Target: LPS export ABC transporter periplasmic protein LptC, from Bdellovibrionota.

Target sequence: MIYYIFKNQIFSIFLSMAHLTAITFPERITDYVGGTEGDFKIYELNKRRSLVFEPKRKEIDCNFILFEKDAKYYFNIKYSDELASQDIEIKYAEACNLYSLITDKKEYQLFECPKSILFVNKTKSKVRVNGQDFLDRAFLSKGPPIFLNEKLIYHKGITYD

Starting binder sequence: GVVDMEVNLDEIIDEILSLDEKGLKKKAKKLLKKIKKKAKENGVDEVEVIFLFKDEKSKEQKAFYFHYDESNPNSLEELLKVLRKTKRVLKKFA

Folding the sequences together gives this model.
Amino acid sequence: MIYYIFKNQIFSIFLSMAHLTAITFPERITDYVGGTEGDFKIYELNKRRSLVFEPKRKEIDCNFILFEKDAKYYFNIKYSDELASQDIEIKYAEACNLYSLITDKKEYQLFECPKSILFVNKTKSKVRVNGQDFLDRAFLSKGPPIFLNEKLIYHKGITYD
Amino acid sequence: GVVDMEVNLDEIIDEILSLDEKGLKKKAKKLLKKIKKKAKENGVDEVEVIFLFKDEKSKEQKAFYFHYDESNPNSLEELLKVLRKTKRVLKKFA
């Protein structure tokens, strides 16, 4: 599974007791911090380009900050047997010159390109997408689940109502 | 700061499809002047431009994106690249 991440955006990683979750970053990890005692065990692999998470319980919901030489990532680690992935490769997201519609709802639209998602708010009100507020539109990381006002709306080609 | 700008391609699709390379460059110059004016009127040096197209027959929609930055000396060539791509893509719906 490939996640295209904008470094200034928060995204979610989901763990499952059914398997380990490996995350490989584009560059060497210089440091990281997150979780509380008893959440998970972390293994460092691939010359500190990869972290492997071994969940220890199902009640995981914590922040995680990971540092590269010239970047940092903010993400949430949560539990979901349905949304979890075994192997995630992080790549840098980019805004594209062309996006194609993937979802058109009364309240919003989603468009995609190879390296990002374009979210368009169709309401007159500010909305919260993946923990961040937007009024008109947003370029979003591609790969992680997308939550609109805390409700799952899109993941892996599936639109949720 | 940054300001947003939206362009509805449905209103100009016939014009875009009819333009040759020289015409597209002229259109890009005129559009860039409008984008620069938008930035100046809002007191910002960046504009994010979305060109929206909806094909009523197929219900497909496309969004083309251009980022204007006052400090970028290549803005015209970058906008022209977006318009070339727009023309190429929109031919499929004509």
């Amino acid at each position: 599974m490939i996640y295209y991440i904008f470094k200034n955006q928060i995204f979610s990683i989901f763990l499952s007791m059914a398997h380990l979750t490996a995350i490989t970053f584009p560059e060497r990890i210089t440091d990281y911090v997150g979780g509380t005692e008893g959440d998970f065990k972390i293994y460092e692999l691939n010359k500190r380009r990869s972290l492997v998470f071994e969940p220890k319980r199902k009640e995981i919901d914590c922040n995680f900050i990971l540092f590269e030489k010239d970047a940092k990532y903010y993400f949430n680690i949560k539990y979901s047997d349905e949304l979890a992935s075994q192997d995630i490769e992080i790549k840098y997201a980019e805004a594209c010159n062309l996006y194609s519609l993937i979802t058109d709802k009364k309240e919003y639209q989603l468009f995609e390109c190879p390296k990002s998602i374009l979210f368009v708010n169709k309401t007159k009100s500010k909305v919260r997408v993946n923990g961040q507020d937007f009024l008109d539109r947003a370029f979003l990381s591609k790969g992680p689940p997308i939550f609109l006002n805390e409700k799952l709306i899109y993941h892996k080609g599936i639109t949720y109502d | 700061g940054v300001v947003d700008m939206e362009v509805n391609l449905d209103e100009i699709i016939d014009e875009i499809l009819s333009l040759d390379e020289k015409g597209l460059k002229k259109k890009a110059k005129k559009l860039l002047k409008k984008i620069k004016k938008k930035a100046k009127e809002n007191g910002v040096d960046e504009v994010e431009v979305i060109f929206l197209f909806k094909d009523e027959k197929s219900k497909e929609q496309k969004a083309f994106y251009f980022h204007y930055d006052e400090s970028n000396p290549n803005s015209l060539e970058e906008l022209l690249k977006v318009l070339r791509k727009t023309k190429r893509v929109l031919k499929k719906f004509a």

All structures and binding effects were computed predictions, not measurements.

## Step 1: position 50

Glutamate in place of the binder's Ile50 was predicted to impair binding severely. The isoleucine, on strand 2, had rested against target Arg137, whereas the variant could not be docked reliably. An acid might seem a good partner for arginine, but this site probably needed nonpolar bulk.

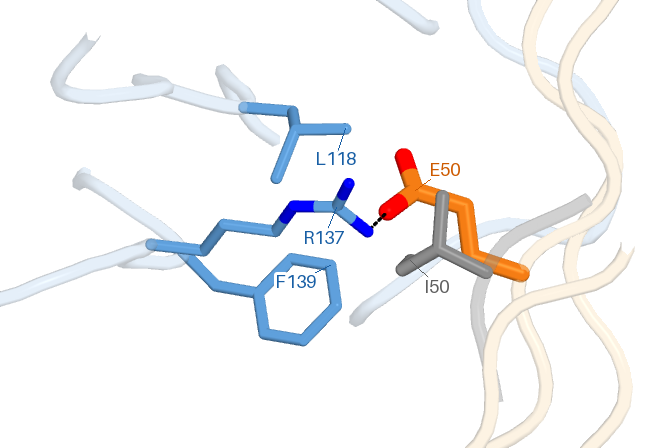
Glutamate (orange) in place of Ile50 (gray), with target Leu118, Arg137 and Phe139 in blue. Throughout, dashed lines are the polar contacts of just the one model drawn; the text goes by what most predictions agree on, which may be fewer bonds.

## Step 2: position 63

With lysine in place of binder Ala63, the modelled interface deteriorated sharply. This strand 3 alanine had paired its backbone with target Tyr99 and touched target Phe111. Lysine left no convincing complex, likely because it pushed a charge into a hydrophobic patch.

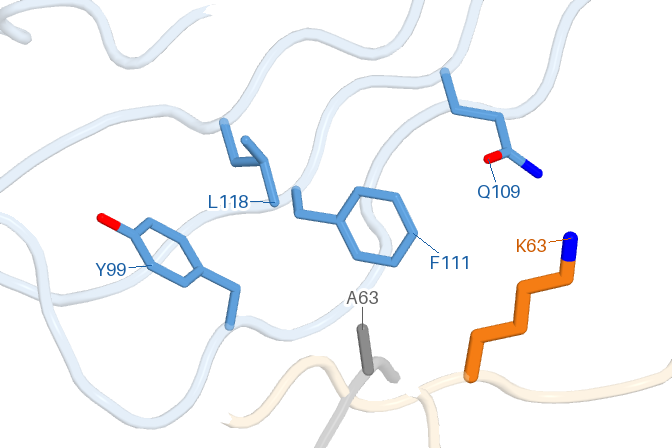
Lysine in place of Ala63, near target Tyr99, Gln109, Phe111 and Leu118.

## Step 3: position 64

Tyrosine in place of Phe64, on binder strand 3, underperformed badly in silico. Phenylalanine had lain against target Leu98, and adding a hydroxyl left the binder's placement uncertain. The site may have lacked room or a partner for that polar group.

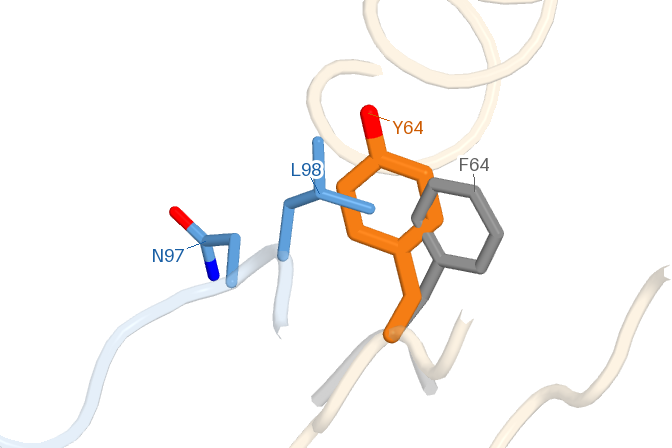
Tyrosine in place of Phe64, beside target Asn97 and Leu98.

## Step 4: positions 5 and 65

Valine in place of binder Met5, with phenylalanine in place of Tyr65, left predicted affinity about level, and neither was kept. Position 5, on strand 1, only grazed target Arg137 either way. On strand 3, the new ring lost contact with target Ala95 but still met target Phe139, and backbone bonding to target Asn97 persisted.

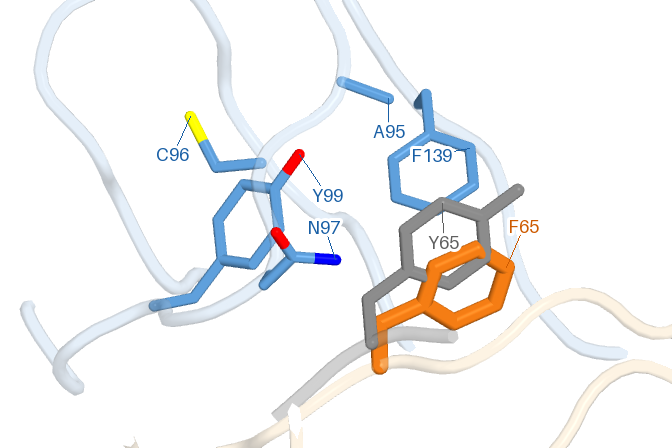
Phenylalanine in place of Tyr65, with target Ala95, Asn97 and Phe139.

## Step 5: position 63

With isoleucine in place of binder Ala63, the modelled interface improved greatly, and this variant became the parent sequence. Isoleucine preserved the backbone bond to target Tyr99 and the contact with target Phe111 while also reaching target Leu118. Its branched side chain probably filled hydrophobic space that alanine had left empty.

Elsewhere, binder Glu6 gained a salt bridge to target Arg137, and binder Tyr65 settled against target Asn97. The arginine lost its packing with binder Asp4 and its backbone hydrogen bond with binder Glu48.

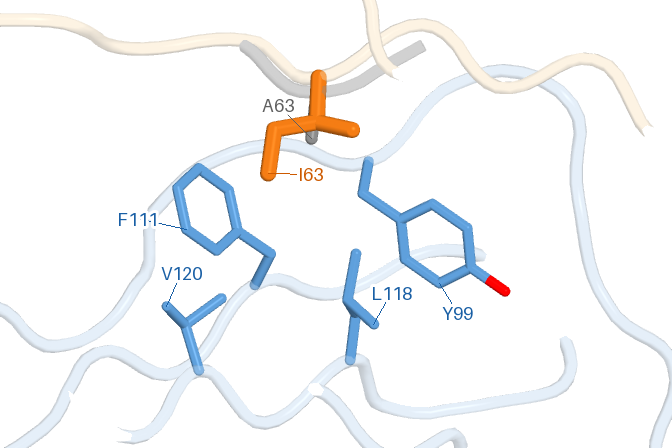
Isoleucine in place of Ala63, among target Tyr99, Phe111, Leu118 and Val120.

## Step 6: positions 63 and 82

Predicted affinity was much lower with methionine in place of binder Ile63 and aspartate in place of Val82. Isoleucine had contacted target Phe111 and Leu118, and the valine, on helix 3, target Asn97. No dependable binding mode remained. Either a poorly fitting methionine or the new charge could have been responsible.

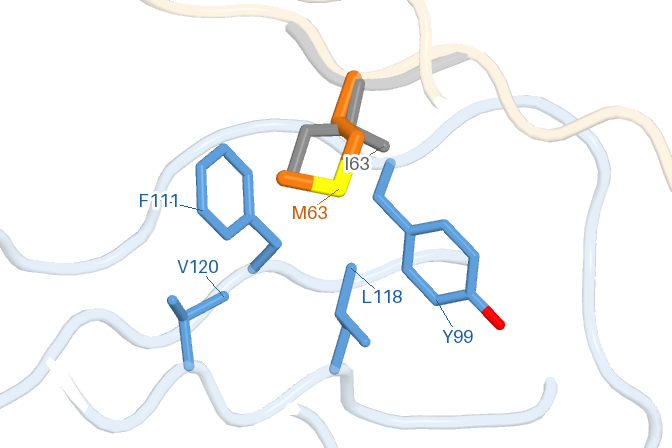
Methionine in place of Ile63, among target Tyr99, Phe111, Leu118 and Val120.

## Step 7: position 62

Serine in place of Lys62, on binder strand 3, was predicted to impair binding heavily. Lysine had stretched across target Leu98 and Ser100, hydrogen bonding to the latter. The variant had no trustworthy placement, perhaps because serine was too short to cover that surface.

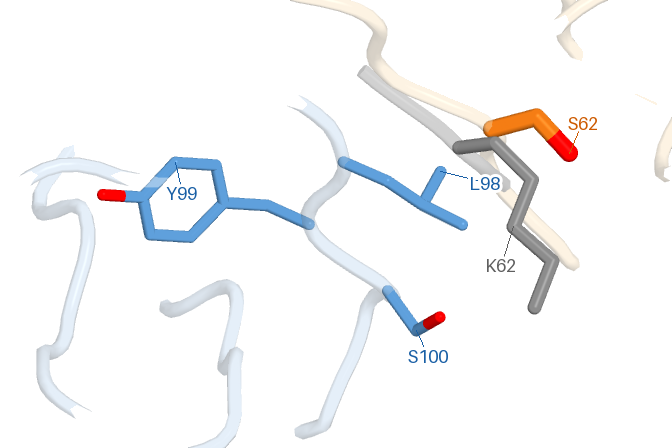
Serine in place of Lys62, overlaid on the parent's pose beside target Leu98, Tyr99 and Ser100.

## Step 8: position 64

Asparagine in place of binder Phe64 underperformed the parent sequence by a wide margin in silico. Without the ring against target Leu98, no reliable complex emerged. A small polar amide was presumably a poor partner for leucine.

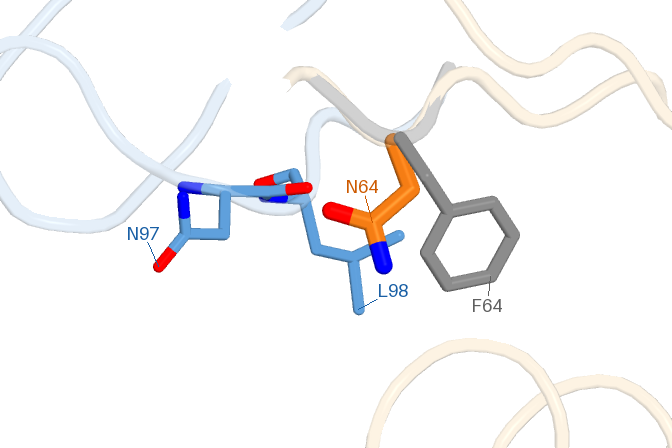
Asparagine in place of Phe64, superimposed on the parent's pose near target Asn97 and Leu98.

## Step 9: positions 59 and 62

Valine in place of Lys59 and serine in place of Lys62, both on binder strand 3, made the modelled interface deteriorate markedly. Lys59 had only brushed target Leu101, while Lys62 had covered target Leu98 and Ser100. Docking became uncertain, as with serine alone, so the valine's own effect could not be read.

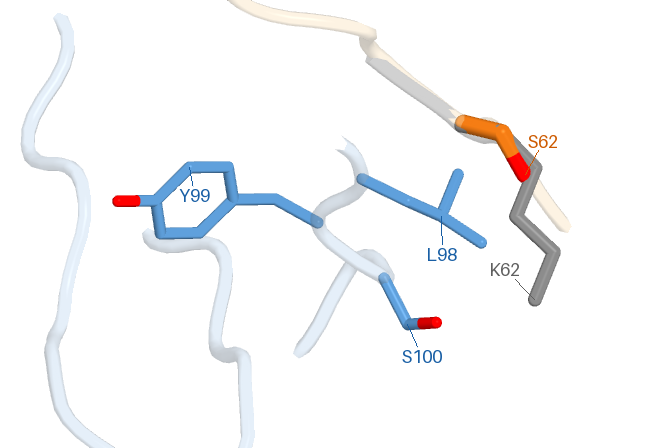
Serine in place of Lys62, with target Leu98, Tyr99 and Ser100.

## Step 10: positions 6 and 50

Predicted affinity was higher with aspartate in place of binder Glu6 and phenylalanine in place of Ile50, and both entered the parent sequence. The shorter acid, on strand 1, held the salt bridge to target Arg137 but no longer packed against it. The ring kept position 50's contact with that arginine and added target Leu118 and Phe139. Broader hydrophobic coverage was a plausible cause, though neither change was tested alone.

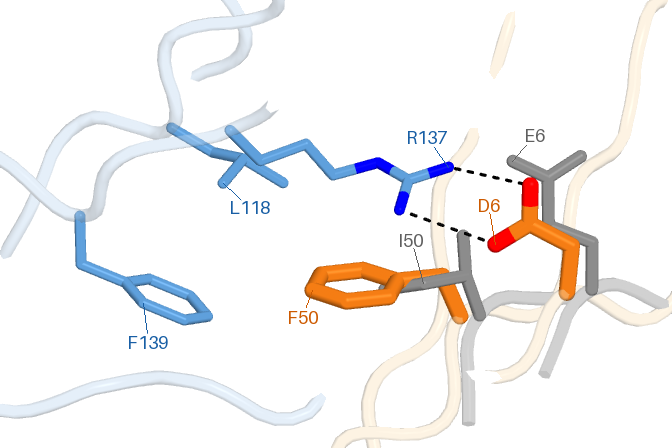
Phenylalanine in place of Ile50 and aspartate in place of Glu6, with target Leu118, Arg137 and Phe139.

## Step 11: position 65

Phenylalanine in place of binder Tyr65 roughly matched the parent sequence in silico and was not adopted. It retained contact with target Ala95 and Phe139 and lay against target Asn97 with backbone bonding intact. The hydroxyl therefore seemed dispensable.

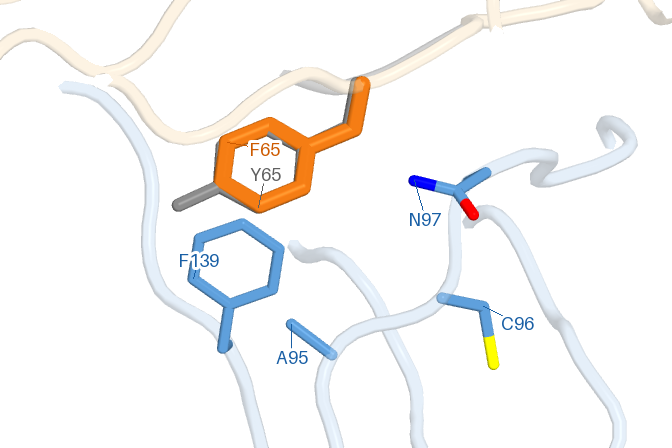
Phenylalanine in place of Tyr65, near target Ala95, Cys96, Asn97 and Phe139.

## Step 12: position 85

Leucine in place of Lys85, on binder helix 3, made little difference to predicted binding, so lysine stayed. The contact moved from target Leu98 to target Asn97, apparently an even trade in which the charge mattered little.

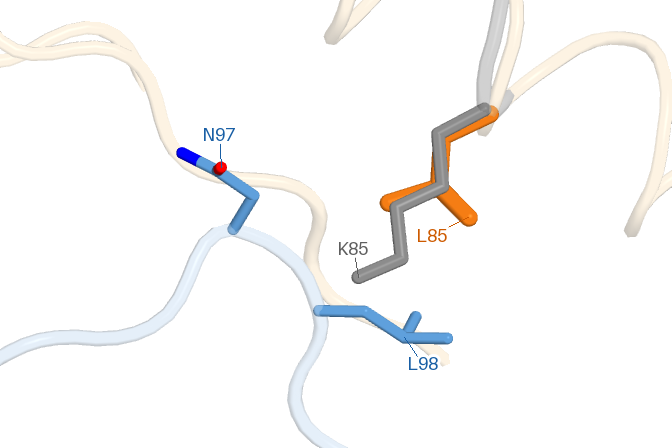
Leucine in place of Lys85, beside target Asn97 and Leu98.

## Step 13: position 64

Asparagine in place of binder Phe64, now in the updated parent sequence, gave far lower predicted affinity. This time a complex was modelled, but asparagine merely skimmed target Asn97 and Leu98. Binder Phe53 came against that leucine, while binder Gln61 lost its hydrogen bond to target Asp104 and binder Lys62 its packing with target Ser100. The original ring may thus have helped seat the rest of strand 3.

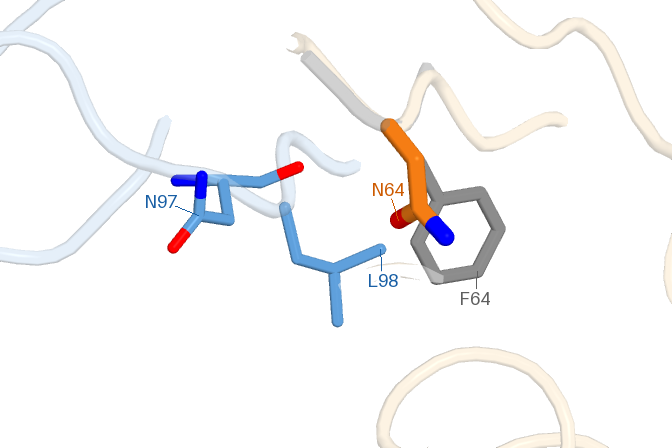
Asparagine in place of Phe64, with target Asn97 and Leu98.

## Step 14: positions 48 and 82

With aspartate in place of binder Glu48 and arginine in place of Val82, the modelled interface deteriorated greatly. Position 48, on strand 2, lost its faint contact with target Phe139. Arginine stayed against target Asn97 and added a hydrogen bond to it, but the binder shifted.

Binder Asp4 and Asp6 lost their salt bridges to target Arg137, which paired with binder Asp10 instead. Target Asp136 gained a hydrogen bond from binder Asn8 and escaped the like charge of Asp4. These gains evidently did not compensate, and neither change could be blamed individually.

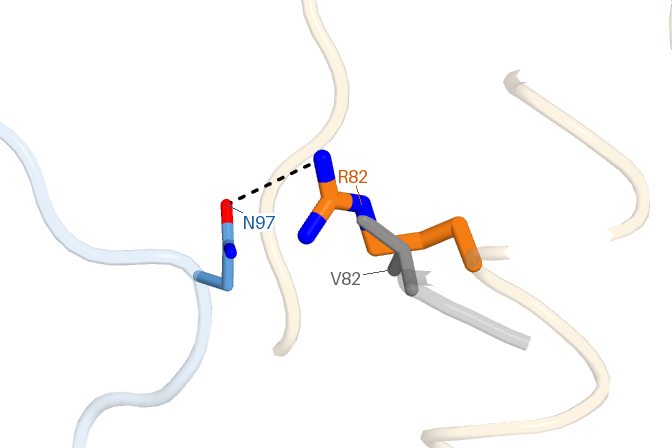
Arginine in place of Val82, next to target Asn97.

## Step 15: position 62

Predicted affinity held steady with phenylalanine in place of binder Lys62, and the change was not carried forward. The ring covered target Leu98 and Ser100 without lysine's hydrogen bond. Together with the serine result, this suggested that bulk mattered more here than charge or hydrogen bonding.

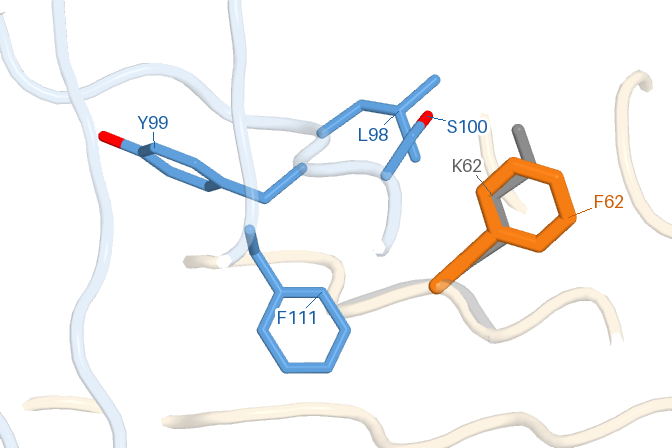
Phenylalanine in place of Lys62, near target Leu98, Tyr99, Ser100 and Phe111.

## Step 16: positions 64 and 65

Asparagine in place of binder Phe64, combined with isoleucine in place of Tyr65, was predicted to impair binding drastically. The rings that had met target Leu98, Ala95 and Phe139 were gone, and no credible docking remained. Asparagine alone had already been very costly, leaving isoleucine's share unknown.

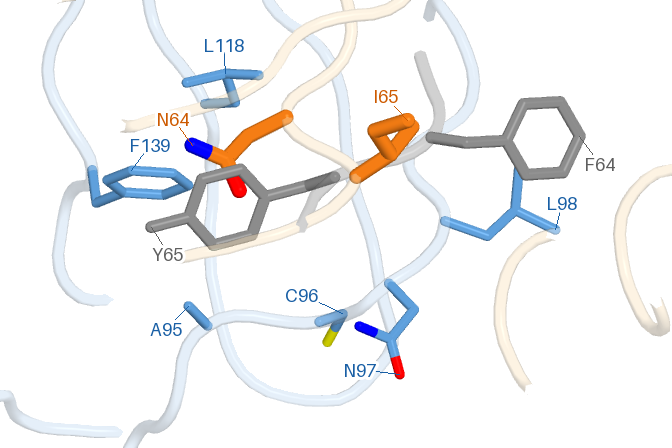
Asparagine in place of Phe64 and isoleucine in place of Tyr65, overlaid on the parent's pose near target Ala95, Asn97, Leu98 and Phe139.

## Step 17: position 48

Arginine in place of binder Glu48 performed on a par with the parent sequence in silico and was not retained. It leaned on target Phe139, which glutamate had scarcely reached, and hydrogen bonded to the backbone of target Arg137. Binder Lys62 meanwhile lost its packing with target Ser100, possibly offsetting those gains.

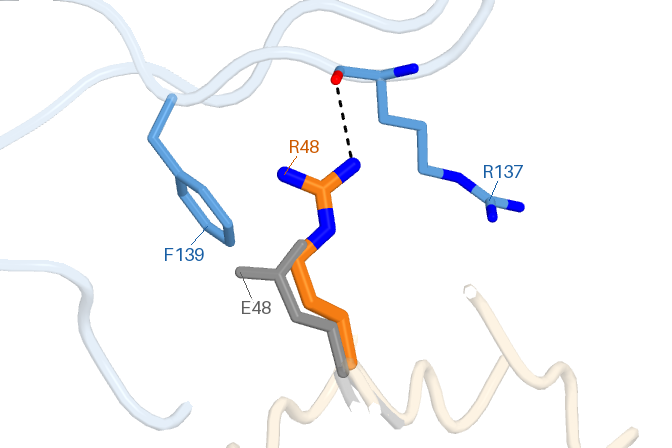
Arginine in place of Glu48, beside target Arg137 and Phe139.

## Step 18: position 7

Isoleucine in place of Val7, on binder strand 1, left predicted binding essentially unchanged, and valine stayed. Neither side chain made consistent contact with the target.

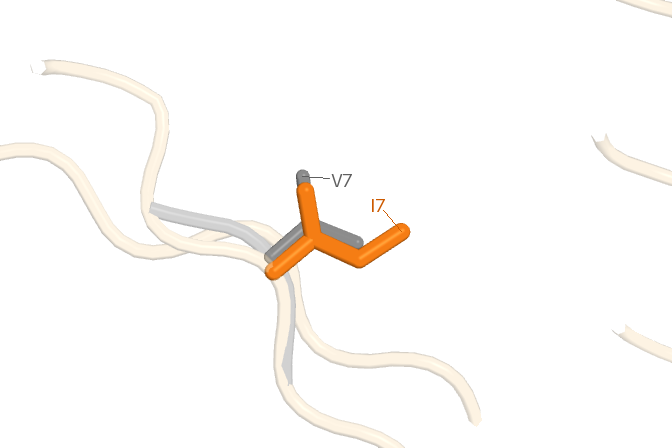
Isoleucine in place of Val7, with no target residue near enough to draw.

## The resulting design

The best design was the parent sequence from step 10, which far outperformed the start in silico. It carried aspartate in place of Glu6, phenylalanine in place of Ile50 and isoleucine in place of Ala63.

Final binder sequence: GVVDMDVNLDEIIDEILSLDEKGLKKKAKKLLKKIKKKAKENGVDEVEVFFLFKDEKSKEQKIFYFHYDESNPNSLEELLKVLRKTKRVLKKFA

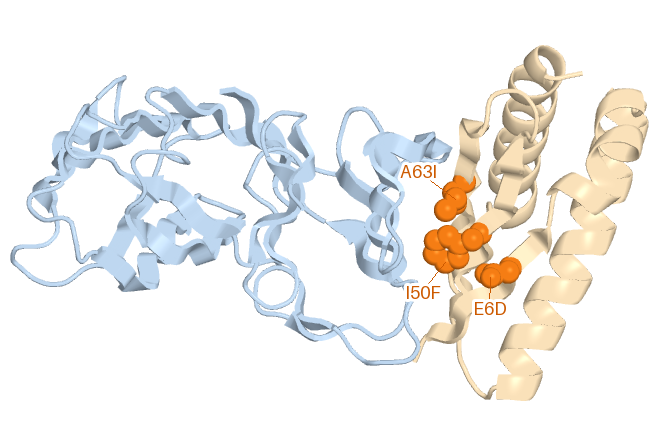
The final complex, with the target pale blue, the binder pale orange and side chains that differ from the start as orange spheres.

## What the predictions favored

The predictions favored a binder whose strand 3 paired through the backbone at positions 61, 63 and 65 with target Leu101, Tyr99 and Asn97, while binder Gln61 also hydrogen bonded to target Asp104 and Gln109. The clearest side-chain preferences were a branched hydrophobic isoleucine at 63, against target Phe111 and Leu118, and phenylalanine at 64, against target Leu98. Position 62 accepted a large residue, lysine or phenylalanine, and position 65 either tyrosine or phenylalanine.

Beside that strand, the favored arrangement put an aromatic ring at binder position 50 against target Leu118, Arg137 and Phe139, with acids at binder positions 4 and 6 pairing with the arginine.

The binder changes to avoid were glutamate at 50, serine at 62, lysine at 63, and tyrosine or asparagine at 64. Charged residues at 82, methionine at 63 and aspartate at 48 were also suspect, but were seen only in paired changes.